# Side-chain substitutions in a nanobody directed at a Chlorobiales DUF4397 protein

The starting design was a 113-residue nanobody (VHH) modelled against a DUF4397 domain-containing protein from Chlorobiales.

Target sequence: MTRLFLYQTIVFSLLGLSWAACGNGLEPDFRAESANARGRFRGTITFRNWPPPVPDSLQPDSLRELLFVVYRTPPSAALFLDPNNLADTIFLRRAFYRPTFQIDREIAAGTYQYVAVAQQFRGFVLDPNNWRPVGVFGGSPSNPTGAPMVIQPNQITTNVDIDVDFWRPLPFPR

Starting nanobody: DVQLVESGGGLVQPGGSLRLSCAASESDFSEFSMAWYRQGPGEQRELVAVINIGGTPQYADSVKGRFTISRDNAKNMVYLLMSNLRPEDTAVYYCNRFLSIPWGQGTQVTVSS

The predicted pose of the binder on its target:
């Protein structure tokens, strides 16, 4: 009962506005809320060949940052740091030196063309040359761009699994 | 997760200065690289500055030498000192963890005579 009050208050900001969707005199499209509908995705990141613990953060192959990233369109290396195409991130700090990390996320429905784990392995964070993909959903040496993740409204997409091998990075998409 | 509140924007004349502030609510603030972004009228959001965990800054070419990013981990604060402001610096400025979403409301900076 109480939970409805909060959402009804948003609708009942009949303080004149939420009923704009309802009060246009033209029936509010009940599906208008579902135009921004969301789904979920779940999967496992499996890690192999972790870089050694860092005594010197300037050495190649150091583990400075590690991100799970979701992009709407595949980024080139130059556009990897462009925030405008990024749909989701997870900082994988809690996964450091563990065999696996579990993904369970909500996201807007749609198709996401590039889903990856990226490592900052050297240098400064703003230089794209200091980043490399170390695992790609549906990716392999023969398909380094990987496969799309399709999220349907109010459904769970399972098996979004990524194998990360720090010895076998992949190129960024072209 | 971290909630971030930007403040310190306003109207300023060309050549002027402003200091933006970003307050974070989480105790793990010191564990993230923090960034300022901006979005001008009709433009896409762009990275302005980043400060890593160790306090090392890096800047977009368009603001090098004019802007200074800093952090205070004891207060969970990030700052952007903007000097020698130009009309093209007019934007909504956002603070966030580097490469993170979602975005806060931002703080408006308007550089106009």
């Amino acid at each position: 009962m109480t939970r409805l009050f909060l959402y009804q208050t948003i609708v009942f900001s009949l303080l004149g506005l939420s009923w704009a969707a309802c009060g246009n005199g033209l029936e509010p499209d009940f599906r208008a809320e579902s135009a921004n509908a969301r789904g979920r995705f779940r999967g496992t990141i499996t890690f192999r060949n972790w870089p050694p613990p860092v005594p010197d953060s300037l050495q190649p192959d150091s583990l400075r940052e590690l991100l799970f990233v979701v992009y709407r369109t595949p980024p080139s290396a130059a556009l990897f740091l462009d925030p405008n195409n990024l749909a989701d991130t997870i900082f994988l700090r809690r996964a450091f030196y563990r065999p696996t990390f579990q993904i369970d996320r909500e996201i807007a429905a749609g198709t996401y063309q590039y889903v990856a784990v990226a490592q900052q392995f050297r240098g400064f964070v703003l230089d794209p040359n200091n980043w490399r993909p170390v695992g790609v959903f549906g990716g392999s040496p023969s398909n380094p761009t990987g496969a799309p993740m399709v999220i349907q409204p109010n459904q769970i997409t399972t098996n979004v699994d990524i194998d990360v091998d720090f010895w076998r990075p992949l190129p960024f998409p072209r | 997760d971290v909630q971030l509140v930007e403040s310190g924007g306003g109207l300023v004349q060309p050549g002027g200065s402003l200091r933006l502030s970003c307050a974070a609510s989480e105790s793990d603030f010191s564990e993230f690289s923090m960034a300022w972004y901006r979005q001008g009228p009709g433009e896409q959001r762009e990275l302005v500055a980043v400060i890593n965990i160790g306090g090392t800054p890096q800047y977009a070419d368009s603001v090098k030498g004019r802007f200074t990013i800093s952090r205070d981990n004891a207060k969970n604060m990030v700052y952007l000192l903007m000097s020698n402001l130009r009309p093209e610096d007019t934007a909504v400025y956002y603070c966030n963890r580097f490469l993170s979403i979602p975005w806060g409301q931002g703080t408006q900076v308007t550089v106009s005579s």

All structures and binding outcomes were computed, not measured. Residues are numbered sequentially along each chain, not by an antibody scheme.

The binder's CDR3 lay across target strand and loop residues, including Leu67, Leu81, Leu86, Thr89 and Phe91. CDR2 covered the target's Phe124–Leu126 loop, CDR1 reached its Phe91 and Arg93, and framework residues met its helical Pro83 and Asn84.

## 1. F98Y

With F98Y, the binder was predicted to fall far short of the starting design. Phe98 in CDR3 had packed against target Leu81, Val125 and Leu126. Tyrosine hydrogen-bonded to the Val125 backbone but lost both leucines, suggesting that a hydroxyl fitted poorly in this nonpolar site.

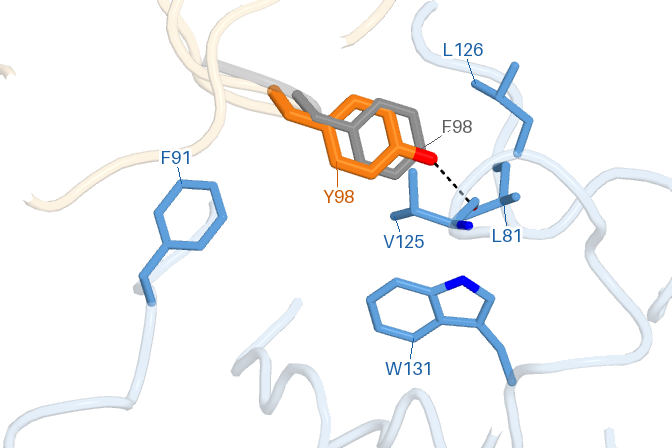
F98Y near target Leu81, Val125 and Leu126, with the old side chain gray, the new one orange and target residues blue. Each close-up shows one of several predicted models, with close polar atoms joined by dashes; a bond that most other predictions lack is treated as absent in the text.

## 2. F32L/L99V/I101L

Introducing F32L/L99V/I101L greatly impaired predicted binding. In CDR1, Leu32 lost phenylalanine's contacts with target Phe91 and Arg93. In CDR3, the shorter Val99 gave up target Leu86 and the backbone hydrogen bond to Thr89, while Leu101 still touched Ala87. The losses at 32 and 99 were both plausible causes.

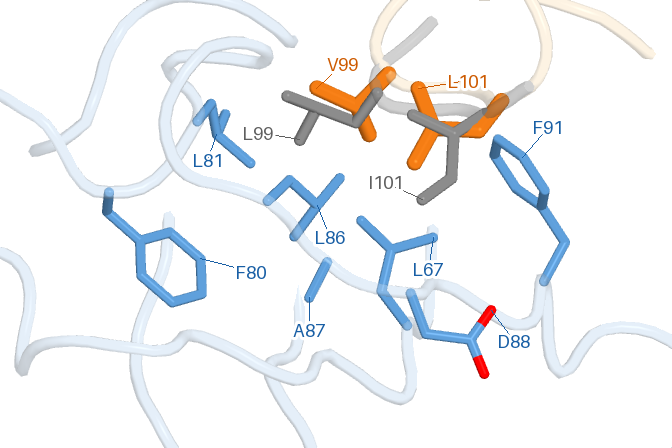
L99V/I101L with target Leu67, Leu81, Leu86 and Ala87.

## 3. F32L/I101Q

With F32L/I101Q in place, the modelled binder plausibly bound less well than the starting design. Leu32 kept target Phe91 but not Arg93. Gln101 added a hydrogen bond to the target's Leu86 backbone, which apparently did not offset reduced packing, including that of binder Thr56 and Ser100.

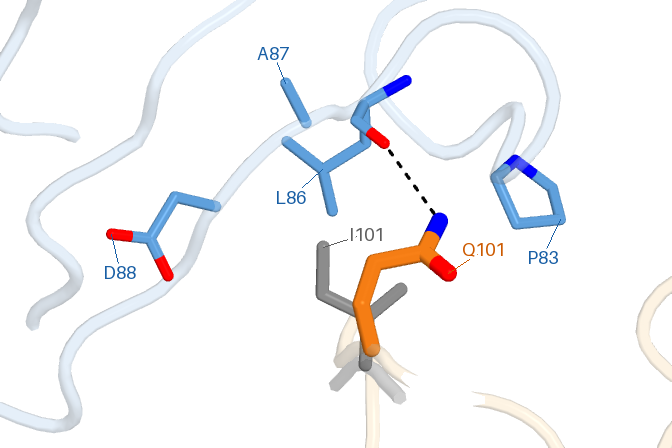
I101Q beside target Leu86 and Ala87.

## 4. E31L/F98L/L99E

E31L/F98L/L99E was computed to be strongly unfavorable. No reliable binding arrangement emerged, so new contacts could not be read. The substitutions altered Glu31, which had formed a backbone hydrogen bond with target Arg93, removed the ring at 98 and charged a position surrounded by target leucines.

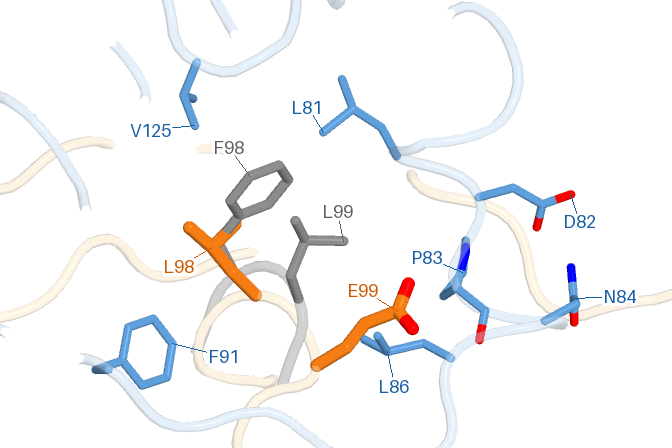
F98L/L99E overlaid on the earlier pose, near target Leu81, Leu86 and Phe91.

## 5. S33E/F98Q

The S33E/F98Q binder was predicted to perform far below the starting design, and its placement was uncertain. Ser33 in CDR1 had only grazed target Glu65. Glutamate there might have been repelled, while glutamine at 98 offered a polar amide to a hydrophobic patch.

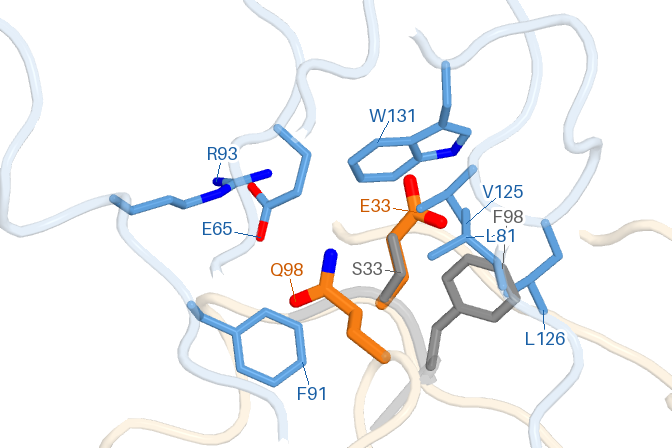
S33E/F98Q with target Glu65, Leu81, Val125 and Leu126.

## 6. Q58E

Q58E improved predicted binding and was carried forward. Gln58 in CDR2 had packed against target Phe124 and Leu126 and hydrogen-bonded to the Leu126 backbone. Glutamate retained these interactions and added packing and a hydrogen bond at Val125, probably because a carboxylate readily accepts bonds from backbone NH groups. Binder Leu99 also gained target Phe80, although Glu31 lost its bond to Arg93 and Thr56 left Phe124.

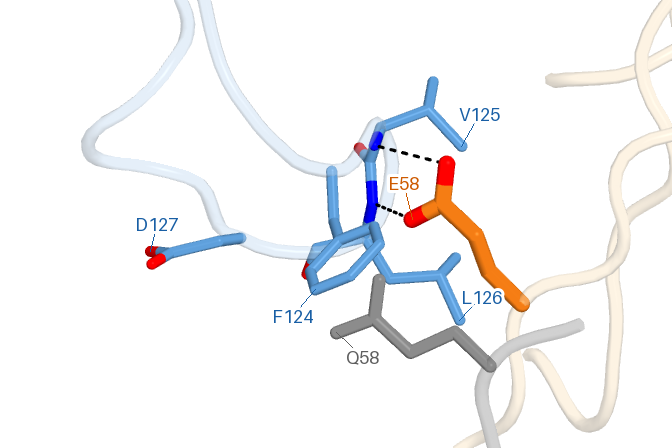
Q58E against target Phe124, Val125 and Leu126.

## 7. S33D/V50P

With S33D/V50P, binding was expected to be weaker than in the best design so far, the Q58E variant. Ser33, by then hydrogen-bonded to target Glu65, gave way to a nearby like charge. Pro50 in CDR2 kept target Leu126 and added Val125, so repulsion seemed the likelier cause.

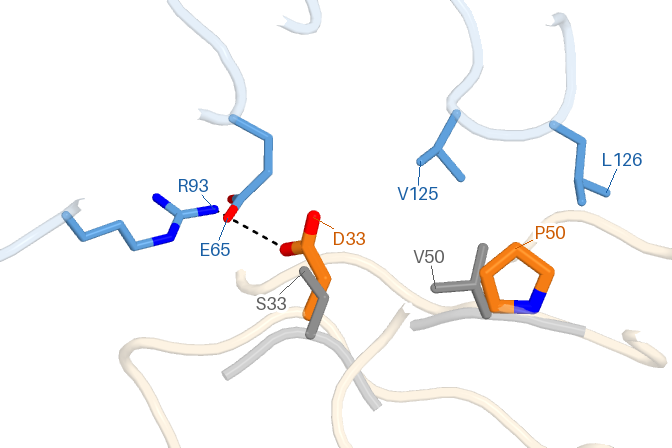
S33D/V50P with target Glu65, Val125 and Leu126.

## 8. I101F

The prediction for I101F was unfavorable. Phenylalanine added target Leu86 to isoleucine's contacts with Ala87 and Asp88, but the binder shifted and its Leu99 lost target Leu67 and Phe80. The bulky ring appeared to gain local contact at the expense of neighboring packing.

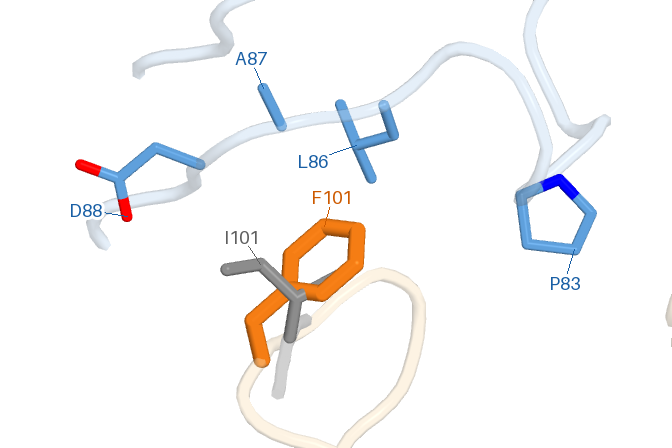
I101F beside target Leu86, Ala87 and Asp88.

## 9. D28E/E31Y

D28E/E31Y was predicted to perform about as well as the best design so far and was not retained. In CDR1, Tyr31 lost glutamate's salt bridge with target Arg94, while Glu28 formed one where the shorter aspartate had scarcely reached. The changes may have cancelled out.

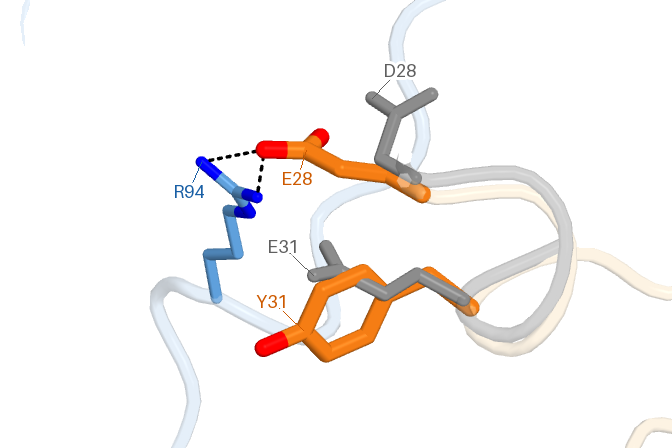
D28E/E31Y near target Arg94.

## 10. S33R/I53T

Introducing S33R/I53T improved modelled binding, and both substitutions joined Q58E. Arg33 replaced serine's hydrogen bond to target Glu65 with a salt bridge, hydrogen-bonded to Gln120 and packed against Val125. Thr53 in CDR2 lost isoleucine's contact with target Arg93. The long, positive arginine was the likelier contributor, though it was not tested alone.

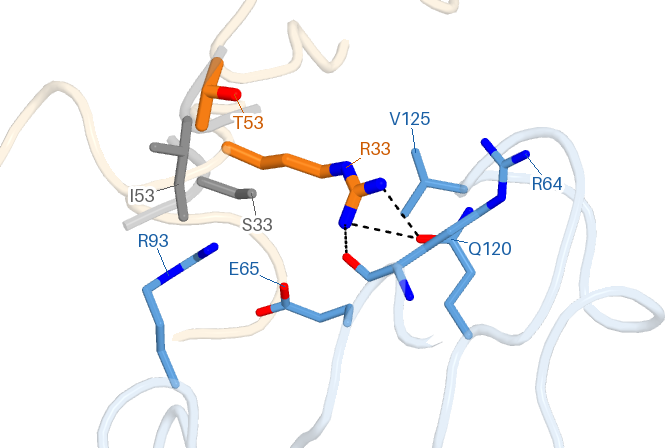
S33R/I53T with target Glu65, Arg93, Gln120 and Val125.

## 11. Y59I/L99T

With Y59I/L99T, predicted binding was much poorer than in the best design so far. Binder position 59 only brushed target Leu126 before and after. Thr99 preserved the backbone hydrogen bond to target Thr89 and contact with Leu67 but lost Phe80, Leu81 and Leu86, suggesting it was too short and polar.

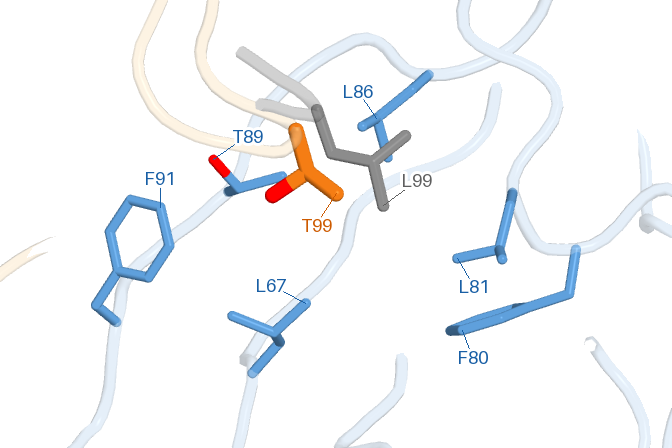
L99T among target Leu67, Phe80, Leu81, Leu86 and Thr89.

## 12. D28N/F32G/E58W

D28N/F32G/E58W was judged unfavorable for predicted binding. Trp58 still packed on the target loop but lacked glutamate's hydrogen bonds to the Val125 and Leu126 backbone. Gly32 lost target Phe91, Asn28 lost a marginal contact with Arg94, and binder Arg33 no longer bonded to Gln120. The contributions could not be separated.

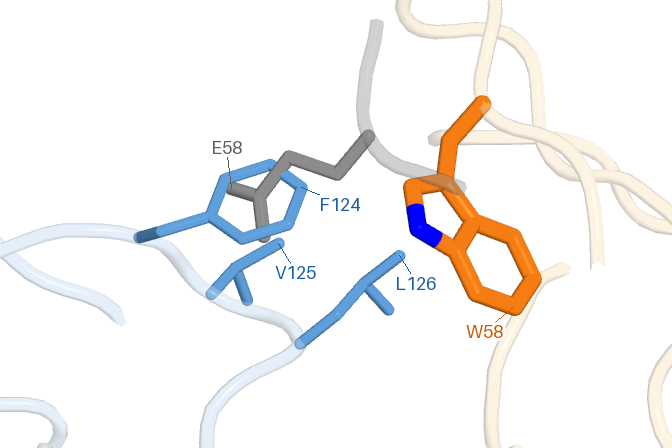
E58W against target Phe124, Val125 and Leu126.

## 13. F98W

F98W was predicted to perform far worse than the best design so far. Tryptophan kept phenylalanine's contacts, by then target Leu81, Val125 and Trp131, and added Leu67 and Phe91. However, binder Arg97 and Ser100 lost Phe91, and Leu99 lost Leu67. The larger ring probably crowded out its neighbors.

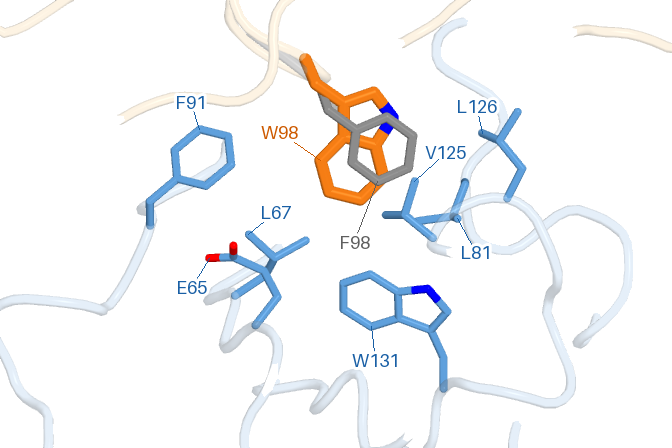
F98W among target Leu67, Leu81, Phe91, Val125 and Trp131.

## 14. T56G/S100G/I101L

T56G/S100G/I101L improved predicted binding, and all were retained. Leu101 added target Leu86 while keeping Ala87 and Asp88. Gly100 relinquished most of serine's contact with target Phe91, and position 56 had no stable contact before or after. Leucine's reach may have helped, but I101L had also appeared in the poorly performing design 2, and the contacts revealed no benefit from either glycine.

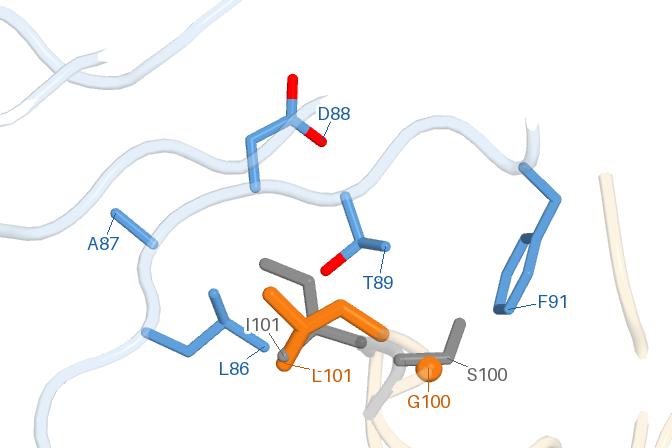
S100G/I101L with target Leu86, Ala87, Asp88 and Phe91.

## 15. L99D

With L99D, binding was expected to be far weaker than in the best design so far, and no dependable pose was found. Leu99 had packed against target Leu67, Leu81 and Leu86, where a short, charged aspartate would probably be costly to bury.

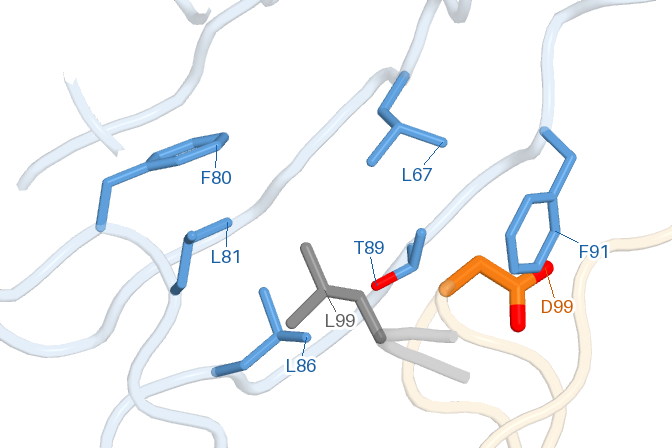
L99D overlaid on the earlier pose, near target Leu67, Leu81 and Leu86.

## Best design and target preferences

Design 14, carrying S33R/I53T/T56G/Q58E/S100G/I101L, was best overall. Its interface was modelled with confidence, and it was predicted to bind far better than the starting design.

Final sequence: DVQLVESGGGLVQPGGSLRLSCAASESDFSEFRMAWYRQGPGEQRELVAVINTGGGPEYADSVKGRFTISRDNAKNMVYLLMSNLRPEDTAVYYCNRFLGLPWGQGTQVTVSS

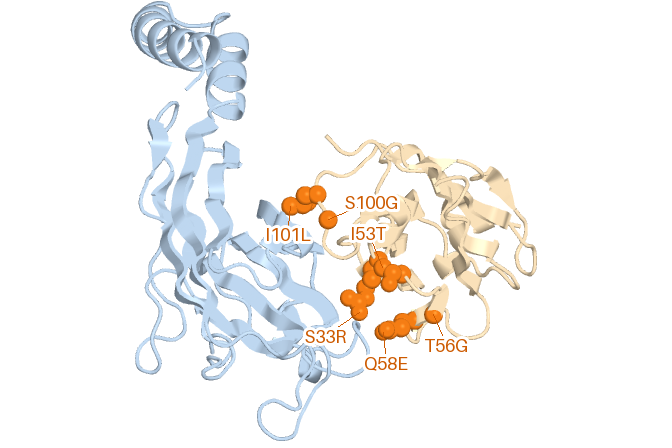
The final complex, with the target pale blue, the binder pale orange and side chains differing from the start as orange spheres.

The predictions favored a closely fitted hydrophobic CDR3: Phe98 against target Leu81, Val125 and Trp131, and Leu99 against Leu67, Leu81 and Leu86. Around it, they favored glutamate at 58 for the target's Val125–Leu126 backbone and, with less direct evidence, arginine at 33 for Glu65, an aliphatic residue at 101 and phenylalanine at 32 for Phe91. Framework contacts with target Pro83 and Asn84 persisted but were not varied.

The predictions argued against larger or more polar residues at 98, shorter or charged residues at 99, acidic residues at 33 and an aromatic ring at 101, as well as new contacts gained by displacing existing packing.